Scientist: The target is a Roadblock/LAMTOR2 domain-containing protein from Desulfuromonadales.

Target sequence: MPFKHLLTPLVESGQGVSCAIIADWDGEAVDWFSLWAEMDDLKIFGAHQGILLSHFRRCLNESRFGPIEEIVIRTESVDWFVFPITTEYYLALCADSDRFSALIRQAARLCVEELRLEFEA

Starting binder: MRRRAPFSKETEERLEQILRDNPGDLPFLAPLRAPSDDDGGSRRVFIRIRSSYGYEVSFNLFLEDDRISIRIQ

This is the structural model for those sequences.
Amino acid sequence: MPFKHLLTPLVESGQGVSCAIIADWDGEAVDWFSLWAEMDDLKIFGAHQGILLSHFRRCLNESRFGPIEEIVIRTESVDWFVFPITTEYYLALCADSDRFSALIRQAARLCVEELRLEFEA
Amino acid sequence: MRRRAPFSKETEERLEQILRDNPGDLPFLAPLRAPSDDDGGSRRVFIRIRSSYGYEVSFNLFLEDDRISIRIQ
């Protein structure tokens, strides 16, 4: 039960994060935690994004852009913050569009470091 | 202090083509909800990709009405 203890603080921090998802770049969720049960469908969105985003990652790797550190997706209703963990996995956070994103992103980067250690152990 | 992306026009065209080639994946960027009568169902999506080397690239997309159309700026 592998990662909810690392995801829960991101969502329960009160920073407006509705769902935190760990997924692979083939669109499969590994684990997730959502603020409310009706938000569980967001895991499907966060995991599916990996399919599209993996095309960008491959293209940019060929261009000497450097390893992707962060992807931000802003919409009219929610923002997504996507952070690669390893070559196989990423963390996606869904948050309210009007939130101050710097604190969310800082907490997410610390979480990614812990997740990286778990995946590479 | 983000620097301009160090890639060619060909690379920019490939990034745009990914969006145009994968229209079925675009709705998962923006969770669907019933559009109001006022806005006709259009949605705007902004994507920004940042590298650990300090480079950045971004896109503006429009998801229209009862189908998905891409407009890259």

All structures and binding changes here are computed predictions, not observations.

Binder Arg50 pairs its backbone with target Glu69 and Glu70 and forms a salt bridge to Glu70. What happens to affinity with R50T?

Colleague: Predicted affinity holds steady, so the parent sequence, our running best, stays. Threonine keeps the pairing and hydrogen-bonds to Glu70's backbone. Losing the salt bridge may be offset by removing a positive charge near target Arg105 and Arg109.

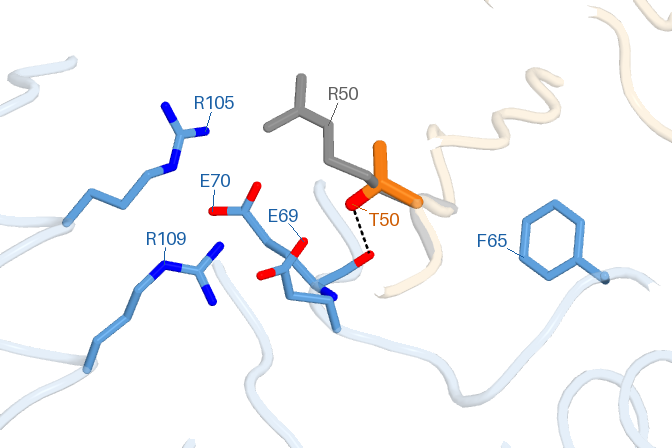
R50T near target Glu69, Glu70, Arg105 and Arg109, with the old side chain gray, the new orange and target residues blue. Dashes in these pictures mark polar contacts in a single prediction; some don't hold up in repeat predictions, and the text doesn't count them.

Scientist: Binder Ala30 touches target Thr75, and Pro31 nestles against target Leu42, Phe45, Val78 and Trp80. Are A30V, P31I and R50F together favourable?

Colleague: Unfavourable, by prediction. Val30 keeps Thr75 and Phe50 lies against target Glu70 and Val72, but Ile31 retains only Phe45. Proline's compact ring may fit that hydrophobic patch better, though no substitution is isolated.

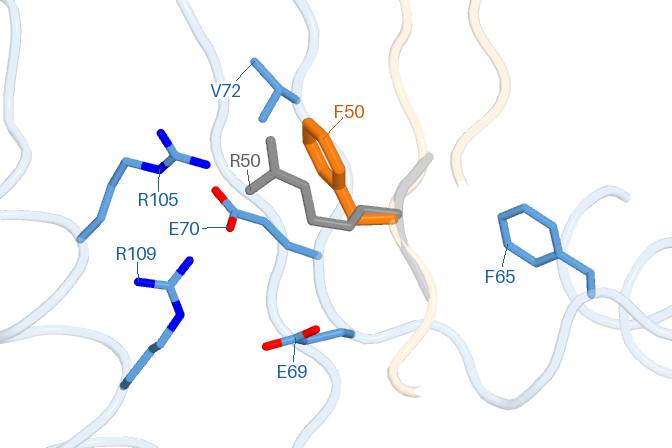
R50F beside target Glu69, Glu70 and Val72.

Scientist: Binder Phe59 only grazes target Phe56. Is F59Q expected to increase affinity?

Colleague: No; a large decrease is expected. Glutamine makes no lasting target contact, while binder Leu15 loses target Leu60 and binder Asp25 loses target His48. Phe59 may support the hydrophobic core that positions these residues.

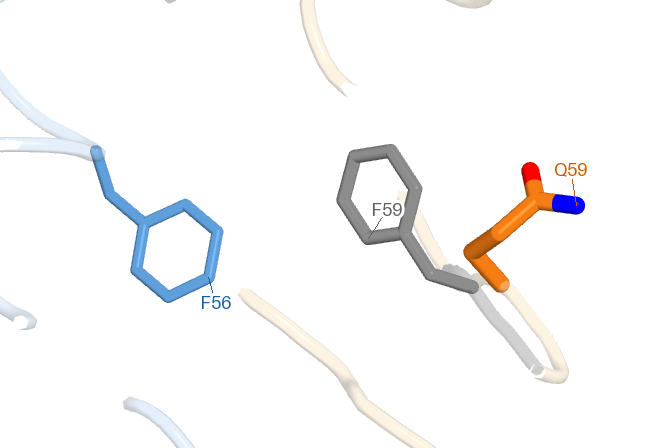
F59Q near target Phe56.

Scientist: Binder Phe7 rests on target Leu60, Ser63 and Phe65. Does F7L improve, impair or maintain binding?

Colleague: It likely maintains predicted binding, and the parent sequence stays. Leucine gives up Ser63 but keeps both hydrophobic partners, which seems sufficient here.

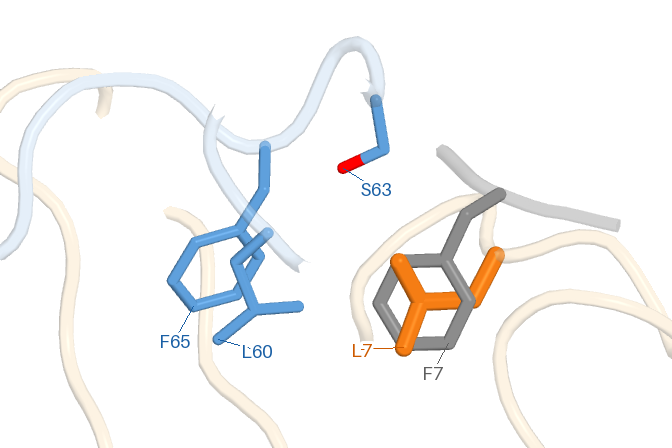
F7L beside target Leu60, Ser63 and Phe65.

Scientist: Binder Phe28 contacts target Phe45, His48 and, through a backbone hydrogen bond, Gln49. Binder Tyr55 touches target Phe65. What happens with F28M, Y55E and F59L?

Colleague: Predicted affinity falls. Met28 and Glu55 keep those partners and Leu59 meets target Phe56, but binder Ala5 loses Phe65. Replacing three aromatic rings may loosen the packing, with no single cause identifiable.

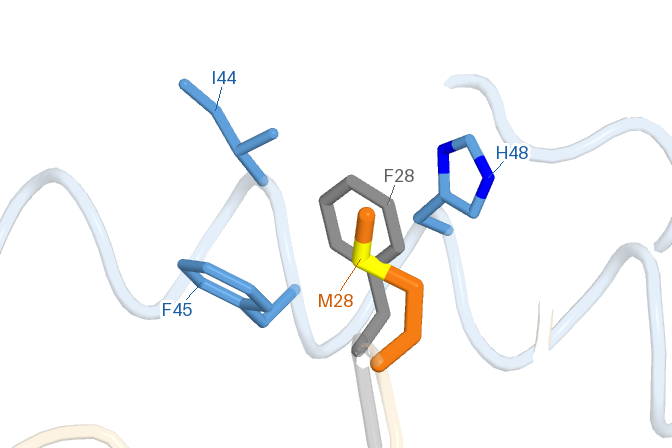
F28M beside target Ile44, Phe45 and His48.

Scientist: Binder Ile47 lies against target Ile73, and binder Glu56 skims target Phe65. Is combining F28Y, I47R and E56D favourable?

Colleague: It is predicted to be strongly unfavourable, and the complex has no reliable arrangement. Burying arginine against Ile73 could be costly, but that remains a guess.

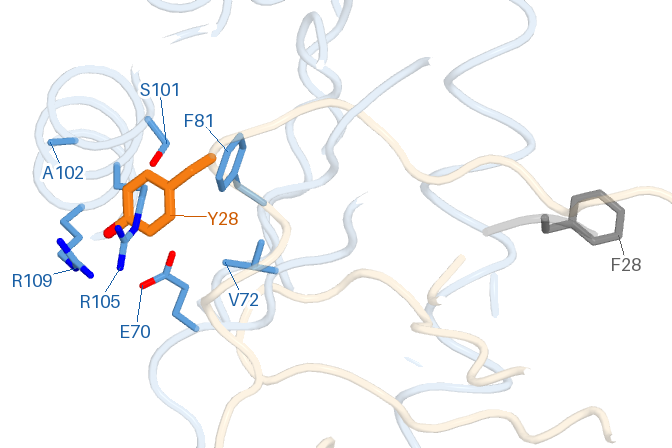
F28Y overlaid on the parent sequence's pose, with target Glu70, Val72, Phe81 and Arg105.

Scientist: Binder Leu15 contacts target Phe56, Cys59 and Leu60, and Leu19 also meets Phe56. Binder Phe46 lies on target Arg74, their backbones paired. Should L15K, L19F and F46L increase affinity?

Colleague: No; a large decrease is expected. Phe19 adds target Leu52 and Leu46 keeps Arg74, but Lys15 retains only Cys59, and binder Arg14 loses its salt bridge to target Glu62. Lysine's charge on a hydrophobic helix face is a plausible contributor.

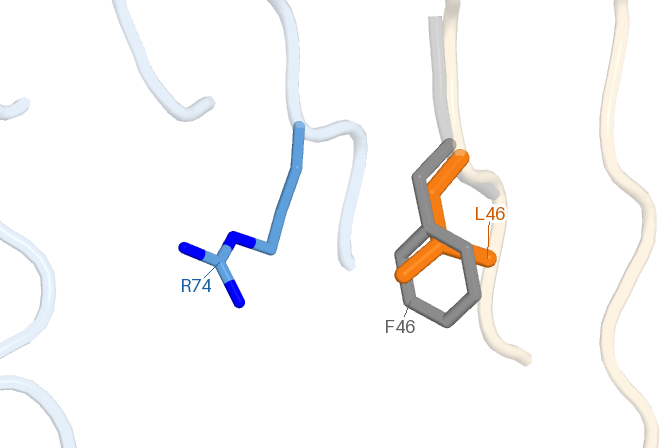
F46L beside target Arg74.

Scientist: Binder Leu32 brushes target Phe45, Val45 touches target Thr75, and Arg50 still bridges to target Glu70. What is your estimate for L32F, V45I and R50D?

Colleague: They likely improve predicted binding, and this variant becomes the parent sequence. Phe32 reaches target Met39, Leu42 and Val78, while Ile45 keeps Thr75. Asp50 preserves the backbone pairing and removes the like charge near target Arg105 and Arg109, but introduces one beside Glu70. The wider hydrophobic coverage may help, though the three share the credit.

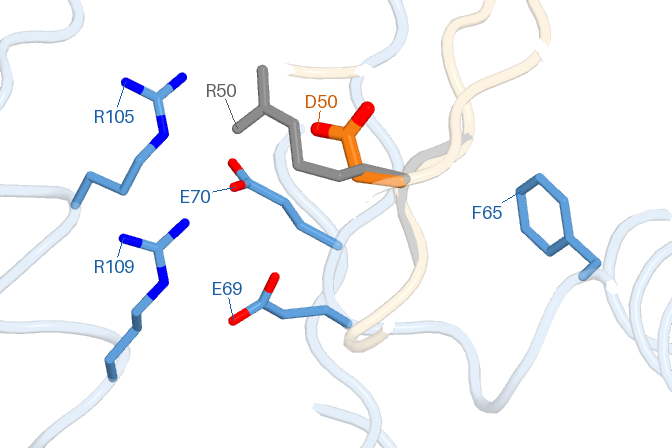
R50D near target Glu69, Glu70, Arg105 and Arg109.

Scientist: Binder Pro27 hardly reaches target Phe45, Phe28 covers Phe45 and His48, and Ile47 meets target Ile73. What happens with P27I, F28L and I47W?

Colleague: Predicted affinity falls sharply, with no dependable binding geometry. Tryptophan may be too bulky beside Ile73, or losing proline may reshape the binder's short helix.

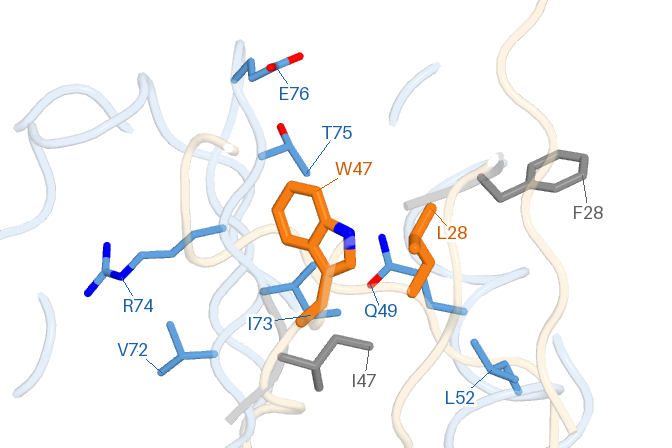
F28L and I47W overlaid on the parent sequence's pose, with target Gln49, Leu52 and Ile73.

Scientist: Binder Ser51 touches target Phe65 and Gly66, hydrogen-bonding to Phe65's backbone, and Asp50 sits by target Glu70. Are F28S, D50R and S51I favourable or unfavourable?

Colleague: Neither; the prediction looks neutral, so the parent sequence stays. Ser28 keeps target His48 but loses Phe45. Arg50 forms a salt bridge to target Glu69, and Ile51 trades its hydrogen bond for packing against target Leu60, Phe65 and Ile68. Gains and losses may cancel.

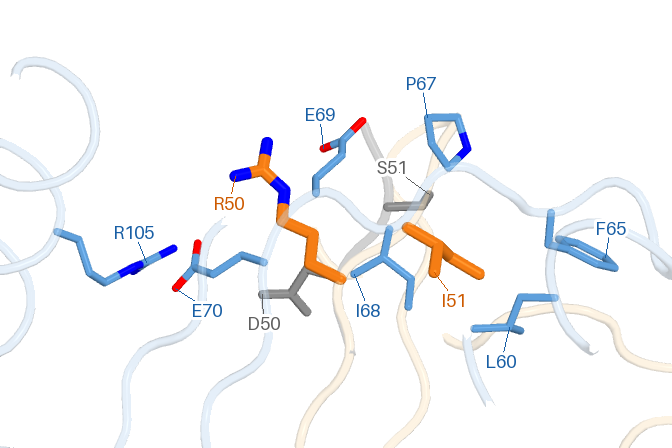
D50R and S51I near target Leu60, Phe65, Ile68 and Glu69.

Scientist: Binder Leu29 contacts target Gln49, Leu52, Ile73 and Trp80. Binder Phe32 covers target Met39, Leu42 and Val78, and Tyr53 rests on target Gly66 and Pro67. Should L29K, F32N and Y53Q increase affinity?

Colleague: No; a decrease is expected. Gln53 keeps its partners, but Lys29 disengages, Asn32 touches only target Trp36, and binder Phe28 loses its packing. Polar side chains probably suit this greasy surface poorly.

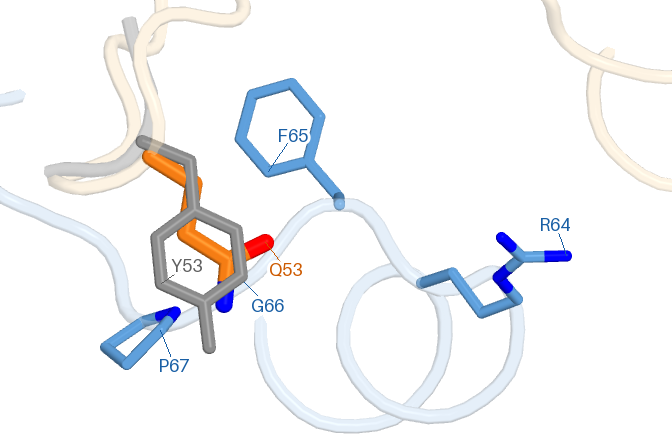
Y53Q beside target Gly66 and Pro67.

Scientist: Binder Leu19 leans on target Phe56. What is your estimate for L19I?

Colleague: It likely improves predicted binding, and becomes the parent sequence. Isoleucine touches the same Phe56, while binder Leu29 loses target Leu52, so the contacts don't explain the gain.

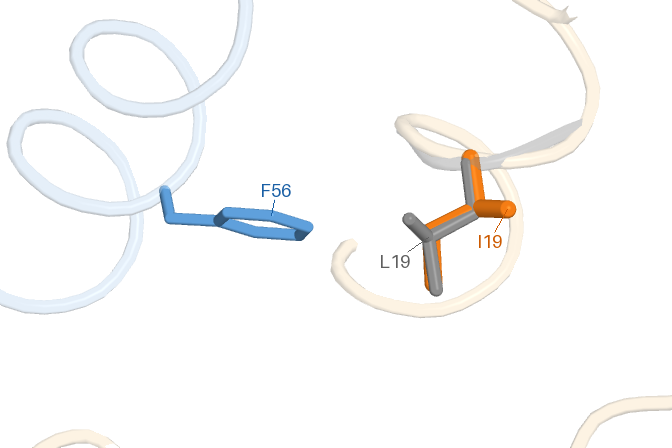
L19I beside target Phe56.

Scientist: Binder Leu26 grazes target Leu52, Ala34 has no lasting partner, and Ser51 meets target Phe65 and Gly66. What happens with L26I, A34N and S51T?

Colleague: Predicted affinity falls. Ile26 and Asn34 make no stable contact, and Thr51 keeps Phe65 but loses Gly66. Binder Arg14 loses its salt bridge to target Glu62, and binder Asp25 lets go of target His48, suggesting the helices shift.

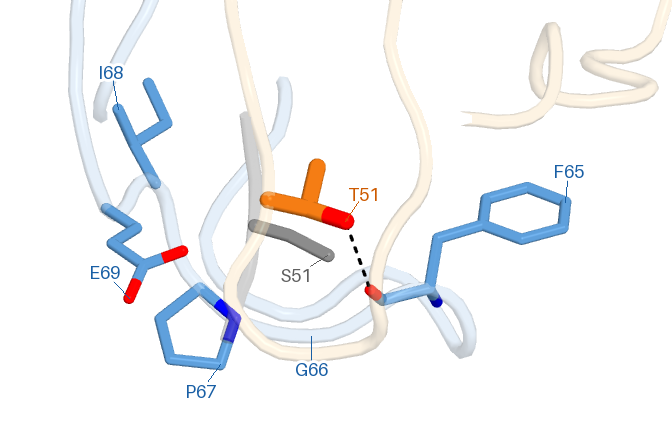
S51T near target Phe65, Gly66 and Pro67.

Scientist: Binder Phe46 still pairs with and lies on target Arg74. Is F46M favourable?

Colleague: Unfavourable, by prediction. Methionine keeps both interactions, though binder Phe28 loses its backbone hydrogen bond to target Gln49. A flat aromatic ring may suit arginine's charged group better than a flexible chain does.

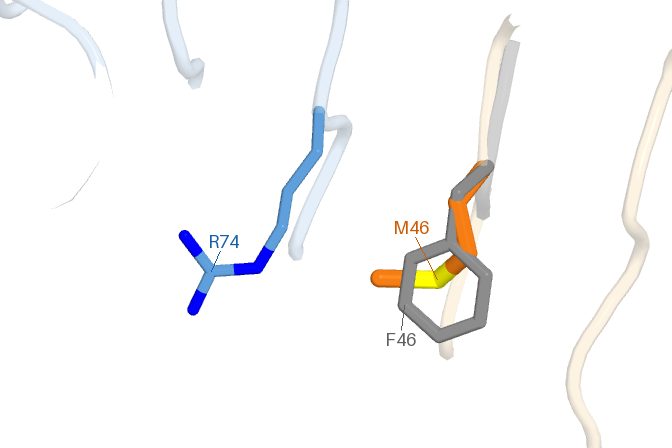
F46M beside target Arg74.

Scientist: Binder Phe7 now touches target Leu60 and Phe65, Ala30 meets target Thr75, and Asp50 neighbours target Glu70. Should F7L, A30P and D50E increase affinity?

Colleague: No; a decrease is expected. Leu7 keeps only Leu60, Glu50 still faces a like charge, and Pro30 leaves Thr75. Binder Leu29 also loses target Gln49 and Ile73. Since F7L alone looked neutral earlier, proline distorting this loop is a reasonable but unproven suspect.

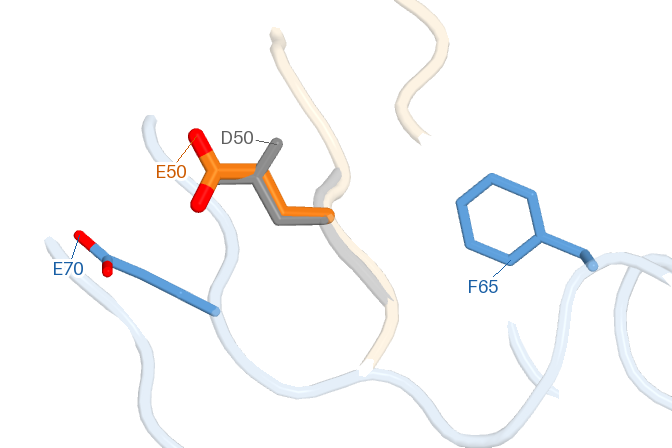
D50E near target Phe65 and Glu70.

Scientist: Binder Arg43 makes only glancing contact with target Glu76. Does R43K improve, impair or maintain binding?

Colleague: It likely impairs predicted binding. Lysine is just as marginal there, but binder Pro31 loses target Leu42 and Trp80, and binder Phe32 loses Leu42. The effect may be indirect, through the shape of that binder loop.

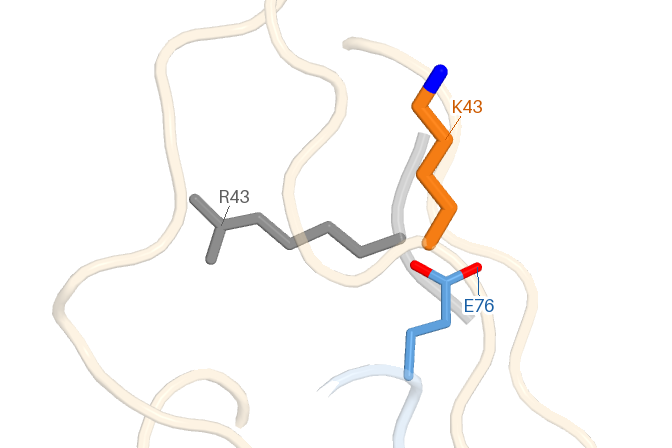
R43K near target Glu76.

Scientist: Which design comes out best overall?

Colleague: The one carrying L19I, L32F, V45I and R50D. It is predicted to bind better than the starting binder, with a confidently modelled interface.

Final binder: MRRRAPFSKETEERLEQIIRDNPGDLPFLAPFRAPSDDDGGSRRIFIRIDSSYGYEVSFNLFLEDDRISIRIQ

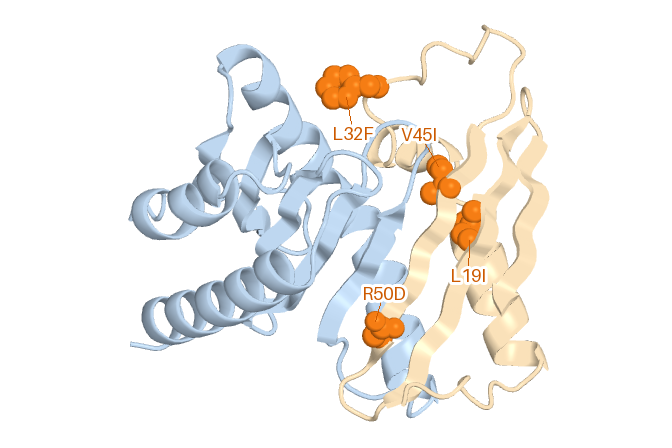
The final complex, with the target pale blue, the binder pale orange and the side chains changed from the start as orange spheres.

Scientist: What does this target want from a binder?

Colleague: The predictions favor a strand, binder positions 46 to 50, paired along target Glu69 to Arg74, with hydrophobic packing beside it. That means aliphatic side chains at binder 47 and 49, and Phe46 over target Arg74. Position 50 seems to matter more for its backbone than its charge.

Target Phe56, Cys59, Leu60 and Phe65 favor hydrophobic partners: binder Leu15, Ile19, Phe59 and phenylalanine or leucine at 7. The target surface around Leu42, Phe45, Val78 and Trp80 suits binder Leu29, Pro31 and Phe32. At the edges, binder Arg14 pairs with target Glu62, and binder Asp25 with target His48.

The predictions argue against glutamine at binder 59, methionine at 46 and lysine at 43. Less certainly, because these came in combinations, they disfavor charged or polar residues at 15, 29 and 32, arginine or tryptophan at 47, and moving proline into 30 or out of 31.